The binder covered a mixed surface on a DUF177 domain-containing protein from a Bacteroidales bacterium: a partly hydrophobic helix, the edges of nearby strands, and several loops rich in acidic residues. The binder was a 75-residue minibinder that met this surface with two helices and a long loop. All structures and outcomes described here were computed, and none was measured in an experiment.

Target sequence: MKDKRFNIPIATLSEGGHHYDFHLDRSFFEELEREEILDSDIDATVDINRRGDHYEILFRTEGEITVECHRCLDPLKLPVEAEYDIKVTYGEDYDDSKDGLLIIPDESRDLDVAPILADTVQLTIPMRAVHPEGECNPEMEARISE

Starting binder: NKYEIILEVVLEVLKEKGLENLSEADFQKLYIYTRMKIKGAKLSRERPIPFRSEKIPLEIYDEAYERAREALKQQ

A model of the two together, with the target as the first chain:
Amino acid sequence: MKDKRFNIPIATLSEGGHHYDFHLDRSFFEELEREEILDSDIDATVDINRRGDHYEILFRTEGEITVECHRCLDPLKLPVEAEYDIKVTYGEDYDDSKDGLLIIPDESRDLDVAPILADTVQLTIPMRAVHPEGECNPEMEARISE
Amino acid sequence: NKYEIILEVVLEVLKEKGLENLSEADFQKLYIYTRMKIKGAKLSRERPIPFRSEKIPLEIYDEAYERAREALKQQ
Repeated sequence: MKDKRFNIPIATLSEGGHHYDFHLDRSFFEELEREEILDSDIDATVDINRRGDHYEILFRTEGEITVECHRCLDPLKLPVEAEYDIKVTYGEDYDDSKDGLLIIPDESRDLDVAPILADTVQLTIPMRAVHPEGECNPEMEARISE
Repeated sequence: NKYEIILEVVLEVLKEKGLENLSEADFQKLYIYTRMKIKGAKLSRERPIPFRSEKIPLEIYDEAYERAREALKQQ
């Protein structure tokens, strides 16, 4: 993310807890080129607990997004409520191969939380994101139904 | 439709690789990743952290995307 608001200078954080609030709107997803998200009204929080060179980070997202209905292609509003937590530590190279653990290079000063927040939101979208039965746009449904 | 095609491709890839017994959560990570890539998402250069599963080799993420993209061109 080129928006510096989402780059947290984790190397400068004092020992203990830190709290950040973000709002994820349409432009947030547009800048990240997340074309699946047509609109967004999400309140996000990032809580970081620093202990030495280790960080425990909790991401929370809550609100509403608009995506394409997978059946009729018209806009579909979906609720979002999610949590995602990780541990971050330093190492020689970037490594996210283990669940729940992120290793960043020793020289890292910042953590860009924007892509993590976007991913957390997009993981909430159902595999079949469709309007309730009978609520799809009949004109669009007729055009795509074979 | 394209979403059903993406789902079928992901299932096919997992079956070919002997991973058809993944948990629903791990399956969902691969499917949602593939759907996002198809919709033009520019994901992190390395790996998306929430989409990462220790049980899914990185090459499978790339293969699912490429096969889904190819399958959709035939529509």

Each design was made from the template, meaning the best design so far, and compared with it. Edits always refer to binder residues.

The first design combined E4->S, I32->Y, R35->K and I49->V. E4 had formed a salt bridge with target R128, I32 had touched target L123, and I49 had rested against target Y84, L102 and I116. R35 had paired with target E36 and hydrogen-bonded to the target backbone from I125 to M127. The design scored below the template. Y32 gained hydrogen bonds, but S4 lost its partner, K35 retained only E36, and V49 left L102 and I116. Together these losses may have outweighed the gain.

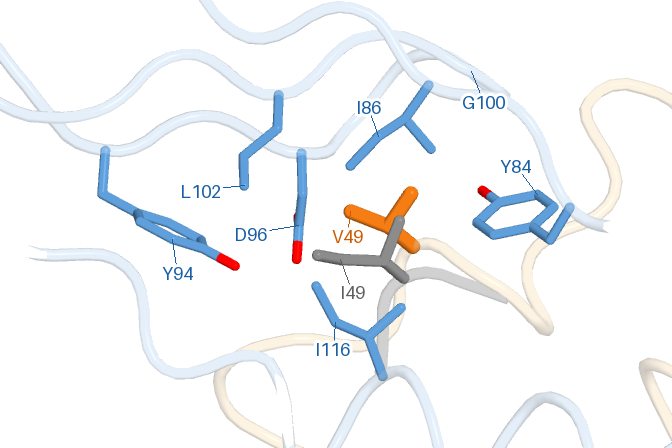
I49->V near target Y84, L102 and I116, with the old side chain gray, the new one orange and target residues blue. Throughout, dashed lines are the polar contacts of just the one model drawn; the text counts only contacts that most of the models share.

I32->T was then made alone, at the second-helix position facing target L123. This edit was predicted to strengthen binding greatly, and the design became the template. T32 still touched L123, while binder Q28 now hydrogen-bonded to the backbone of target L123 and I125. The smaller side chain may have let the helix settle into a better position.

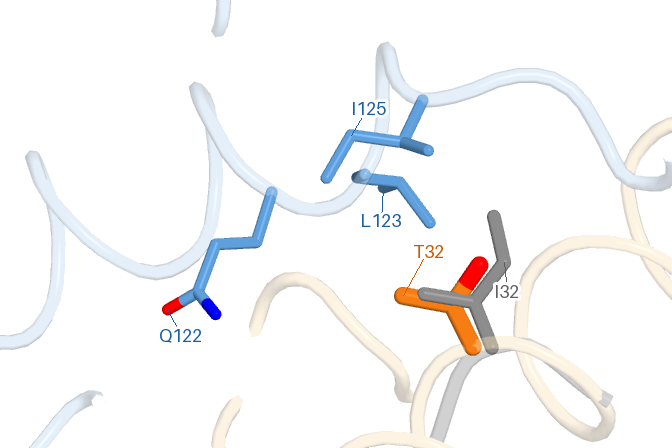
I32->T beside target Q122, L123 and I125.

Next came F27->K, K42->P, I49->Q and P50->I. On the target, F27 had touched M127, K42 had paired with E33, I49 had met Y84, D96 and L102, and P50 had met Y84, D119 and T120. The design scored above the template, and all four edits were carried forward. Q49 hydrogen-bonded to the backbone of target G100 and L101, and I50 extended to target L123. Both plausibly anchored the loop, although their effects were not separated here.

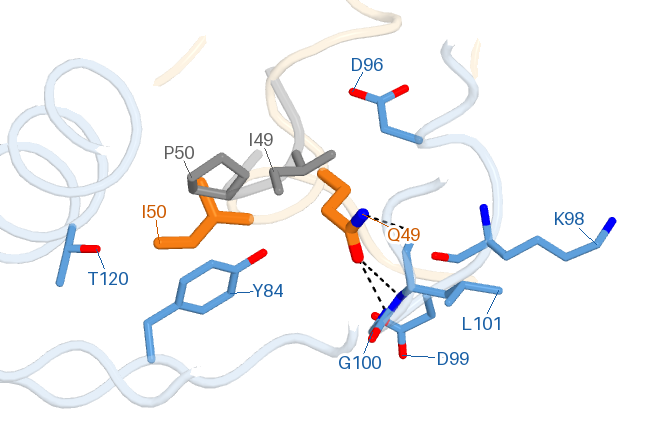
I49->Q and P50->I among target Y84, G100, L101 and T120.

Q28->N shortened a side chain that had bonded to the backbone of target L123 and I125 and touched target M127. Predicted binding was essentially unchanged, so the template stayed. N28 kept the I125 bond and the M127 contact, suggesting that either amide could serve.

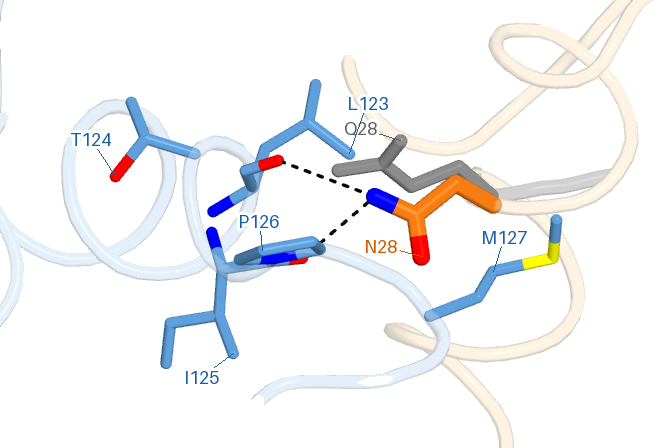
Q28->N beside target L123, I125 and M127.

Q28->N returned alongside A41->I, L43->M and E54->K. Q28 had the same backbone partners as before, A41 had grazed target E33 and R34, L43 had grazed target R34 and D119, and E54 had no steady partner. The set was predicted to stabilize the complex and became the template. I41 lay against target R34 and E36, K54 formed a salt bridge with target D99, and M43 remained peripheral. Since Q28->N alone had been neutral, the added packing and the charge reversal beside an acidic loop were the likelier contributors.

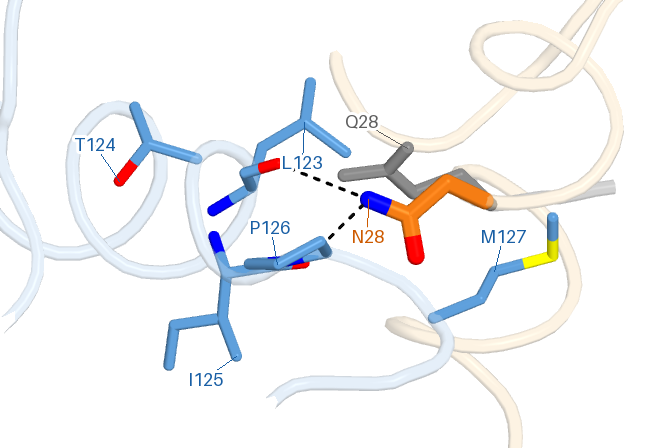
Q28->N with target L123, I125, P126 and M127.

Another design carried E4->Y, L7->W, R35->Y and R52->L. E4 had only brushed target H70 and R71, and L7 had contacted target M127 and R128. R35 and R52 had formed salt bridges with target E36 and D96, respectively. It scored far below the template. Both bridges disappeared, and binder E24, K27 and N28 no longer lay against M127. Lost charge pairing and crowding by W7 were both possible causes.

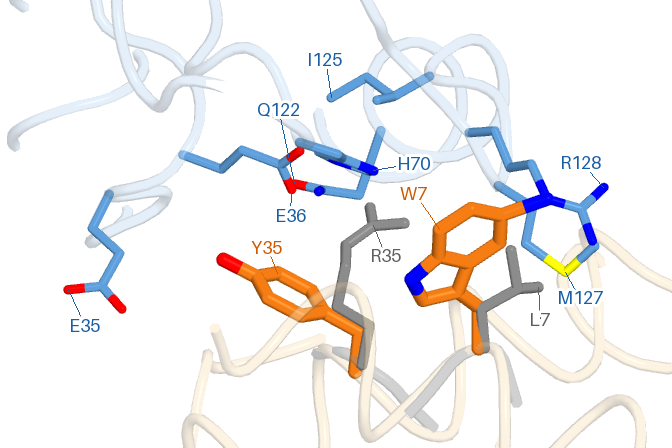
R35->Y and L7->W near target E36, M127 and R128.

K27->E, M36->F, S44->T and R45->L were tried together. On the target, K27 had touched M127, M36 had touched Q122, S44 had hydrogen-bonded to D119, and R45 had lain along Y94 and D96. The edits were predicted to weaken binding. E27 and F36 kept their partners, but T44 lost the bonds to D119 and L45 lost D96, pointing to the loop as the likely source.

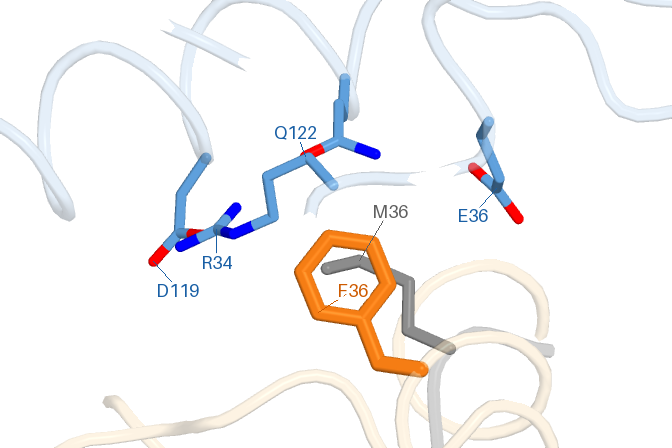
M36->F near target R34, E36, D119 and Q122.

R45->E, made alone, reversed the charge of the residue lying along target Y94 and D96. The design scored far below the template. It yielded no reliable binding pose, so new contacts could not be assigned. A carboxylate beside D96 would be expected to repel it, whereas arginine offered a complementary charge and a flat group suited to the tyrosine ring.

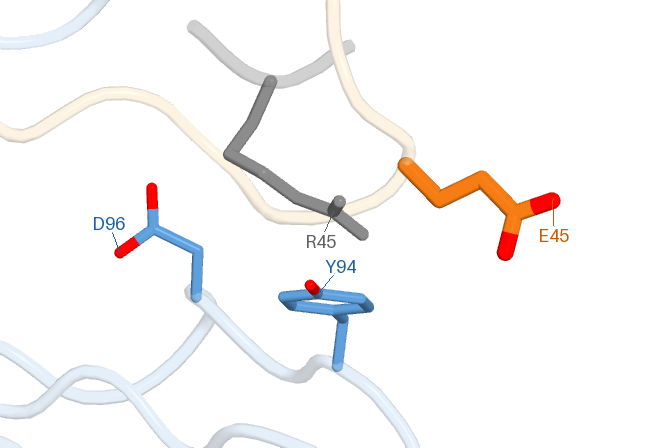
R45->E laid onto the earlier design's pose, beside target Y94 and D96.

The following design introduced L11->N, K27->R, I41->F and R52->N. On the target, L11 had skimmed R128, K27 had touched M127, I41 had met R34 and E36, and R52 had paired with D96. The prediction was a less stable complex. R27 kept its contact, but N11 and N52 had no steady partners. F41 retained only R34, and binder K39 lost its bridge to E36, so the ring may have disturbed the fit at this target loop.

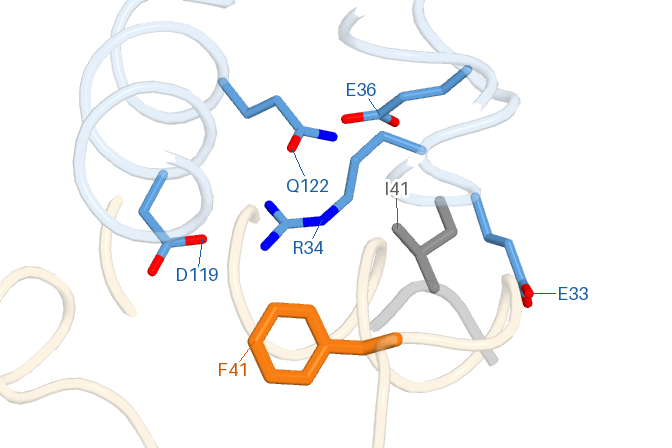
I41->F near target E33, R34 and E36.

I50->P restored the starting residue where isoleucine had touched target Y84, D119, T120 and L123. This reversal scored below the template. P50 kept most of those partners but lost T120, and several binder contacts with target E36 also lapsed. Isoleucine probably filled the space between strand and helix more completely.

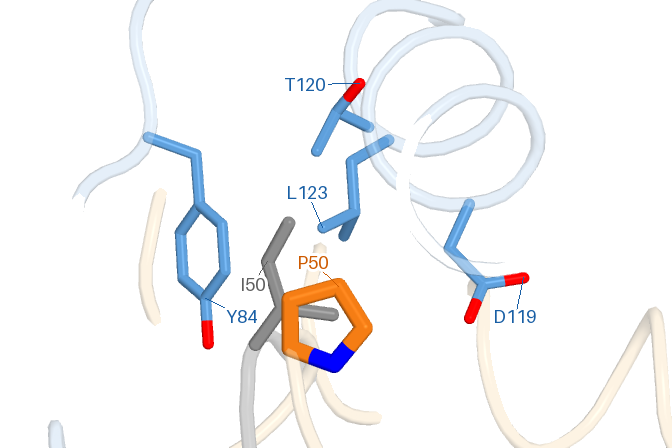
I50->P among target Y84, D119, T120 and L123.

N28->H placed a ring where the amide had bonded to the backbone of target L123 and I125 and touched target P126 and M127. Binding was predicted to weaken. H28 preserved the hydrogen bonds, while its packing shifted from P126 to L123 and binder E24 left M127. The ring may have fitted less comfortably than either amide, though the contacts gave no clear explanation.

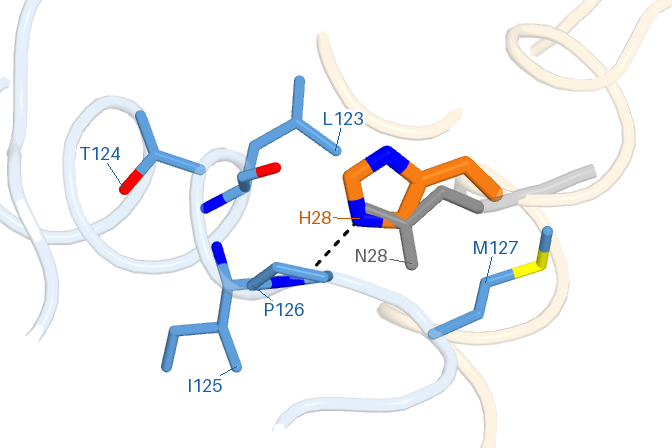
N28->H beside target L123, I125, P126 and M127.

L7->P, R35->L, R45->K and F51->L came next. On the target, L7 had met M127 and R128, R35 had paired with E36, R45 had met Y94 and D96, and F51 had covered D119 and L123. The combination was predicted to destabilize the complex severely. L35 could not form the salt bridge, and P7, K45 and L51 lost R128, D96 and D119, respectively. Proline may also have distorted the binder's first helix.

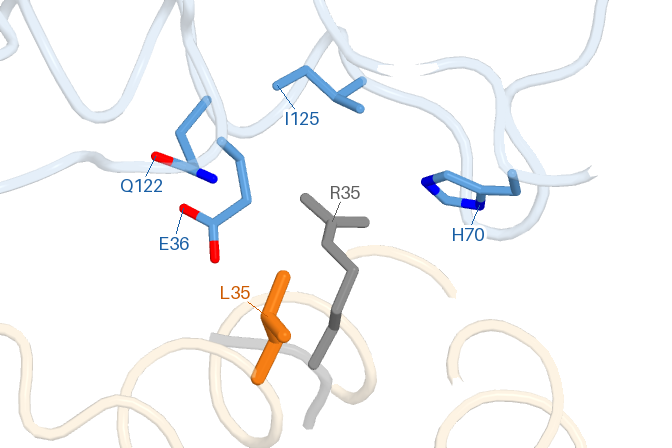
R35->L near target E36, H70, Q122 and I125.

A further design joined K27->Q, T32->R, M36->V and R52->G. The old residues had contacted target M127, L123, Q122 and D96, in that order. It scored well below the template, by a large margin. R32 reached Q122 as well as L123, but V36 lost Q122, G52 lost D96, and binder N28 lost its bond to L123. Bulk at position 32 may have displaced the helix, consistent with the earlier preference for threonine.

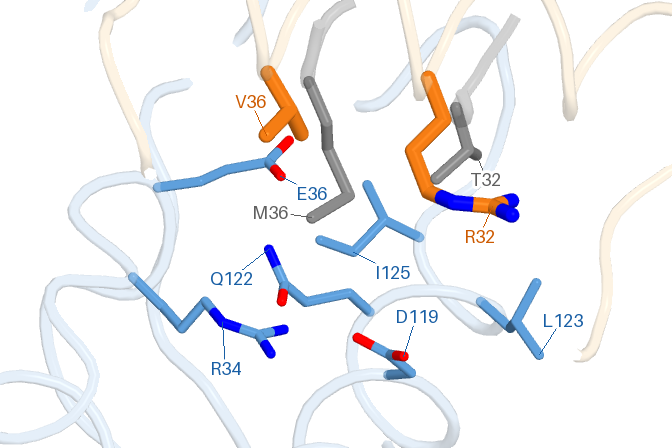
T32->R and M36->V near target E36, Q122 and L123.

E4->L, L11->M, K39->S and R52->F were then combined. E4 and L11 had made only glancing contacts, whereas K39 and R52 had formed salt bridges with target E36 and D96. The design scored level with the template, which was retained. Neither S39 nor F52 held a steady contact, while binder R35 gained contacts with target Q122 and I125. The lost bridges were apparently dispensable or compensated, which argued against blaming earlier declines on R52 alone.

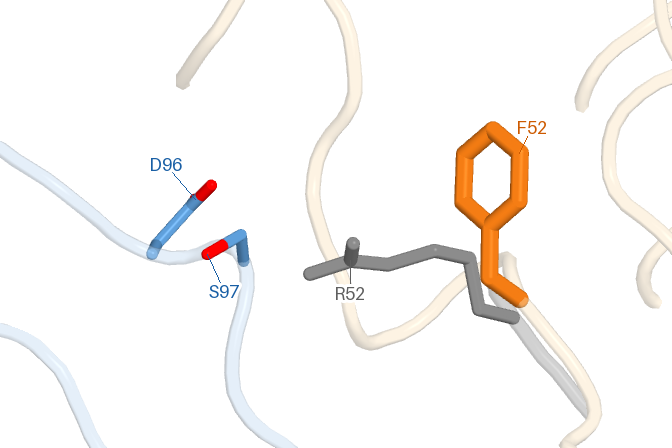
R52->F beside target D96 and S97.

In the next design the edits were L7->R, R45->E, I50->A and R52->Q. On the target, L7 had touched M127 and R128, R45 had met Y94 and D96, I50 had spanned Y84 to L123, and R52 had paired with D96. A large loss of binding strength was predicted. R7 sat near the like charge of R128, E45 had no steady partner, A50 kept only Y84, and Q52 lacked the salt bridge. Given its effect alone, R45->E could have accounted for much of the decline.

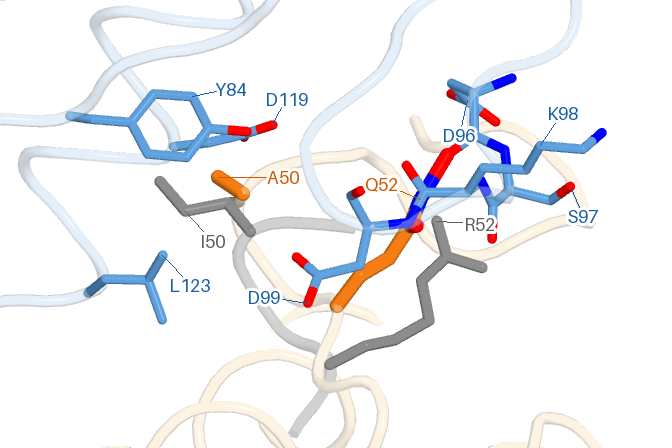
I50->A and R52->Q near target Y84, D96, S97 and L123.

Y3->F, R35->Y, K39->Y and R45->K formed another set. Y3 had hydrogen-bonded to target E68, R35 and K39 had paired with target E36, and R45 had met target Y94 and D96. The complex was predicted to be much less stable. F3 kept its packing without the hydrogen bond, neither tyrosine could replace a salt bridge, and K45 only brushed Y94. Leaving E36 without a positive partner may have been especially costly.

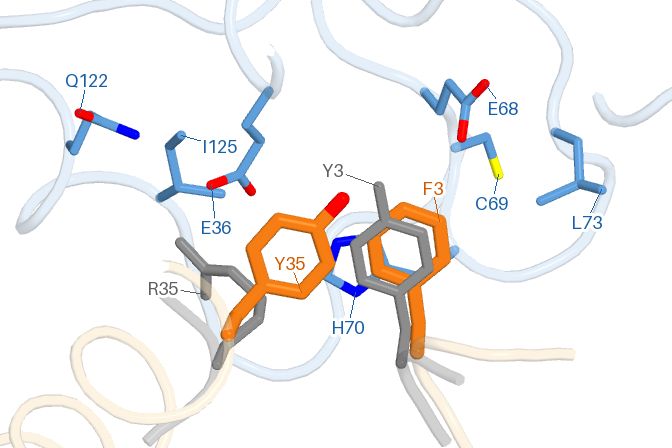
Y3->F and R35->Y near target E36, E68, H70 and L73.

K27->I was made alone, at a position touching target M127. The design scored about the same as the template and was not kept. I27 maintained the contact, suggesting that the lysine's hydrocarbon stem mattered more than its charge.

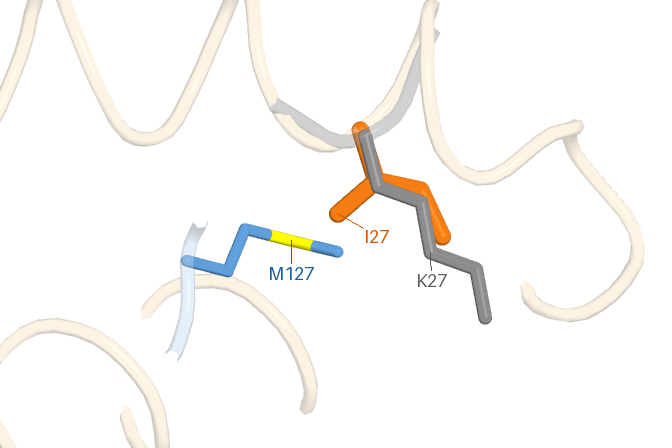
K27->I beside target M127.

K27->V, Y31->D, Q49->K and R52->H were also combined. K27 and Y31 had touched target M127, with Y31 also meeting target H70. Q49 had bonded to the backbone of target K98, G100 and L101, and R52 had paired with target D96. This design scored far below the template, and its placement on the target was too uncertain to read contacts. Losing the Y31 ring or the Q49 amide could have contributed, but neither was tested alone.

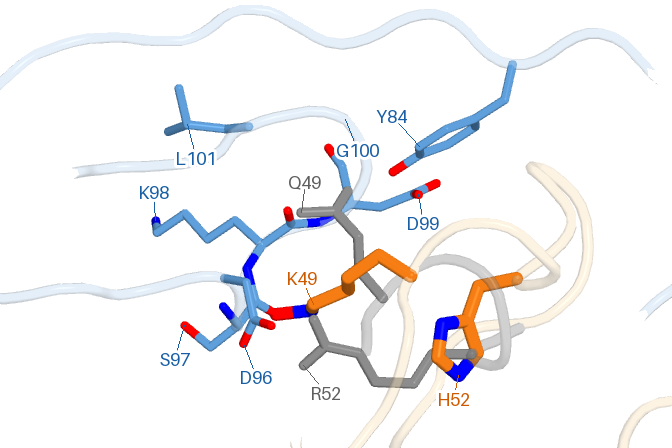
Q49->K and R52->H near target D96, K98, G100 and L101.

The best design overall was the fifth, which scored far above the starting binder and had a confidently predicted interface. It carried F27->K, Q28->N, I32->T, A41->I, K42->P, L43->M, I49->Q, P50->I and E54->K.

Final binder: NKYEIILEVVLEVLKEKGLENLSEADKNKLYTYTRMKIKGIPMSRERPQIFRSKKIPLEIYDEAYERAREALKQQ

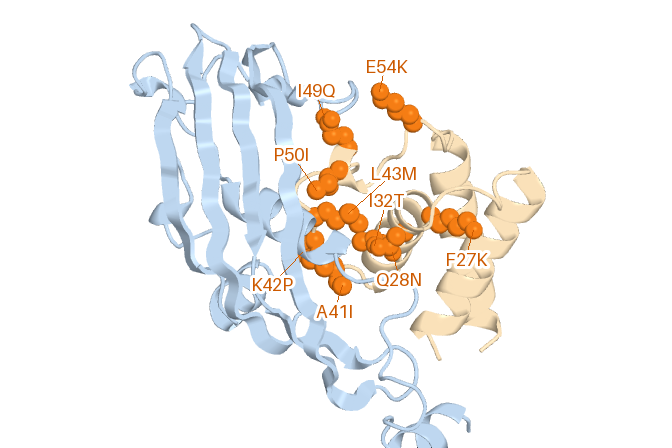
The whole final complex, with the target pale blue, the binder pale orange and side chains that differ from the start as orange spheres.

The predictions favored a close fit around target L123 and M127. The clearest evidence came from single edits: a small threonine at binder position 32, an amide at 28 for the exposed target backbone, isoleucine rather than proline at 50, and arginine rather than glutamate at 45, facing target Y94 and D96. Position 27 accepted either lysine or isoleucine.

Combined edits gave more tentative support to binder R35 opposite target E36, S44 at target D119, Q49 along the backbone near target G100, K54 beside target D99, and packing by L7, Y31, I41 and F51. The salt bridges of binder K39 and R52 appeared more negotiable. The predictions disfavored a negative charge at position 45 and histidine at 28 and, less directly, bulky residues at 32 and uncharged ones at 35.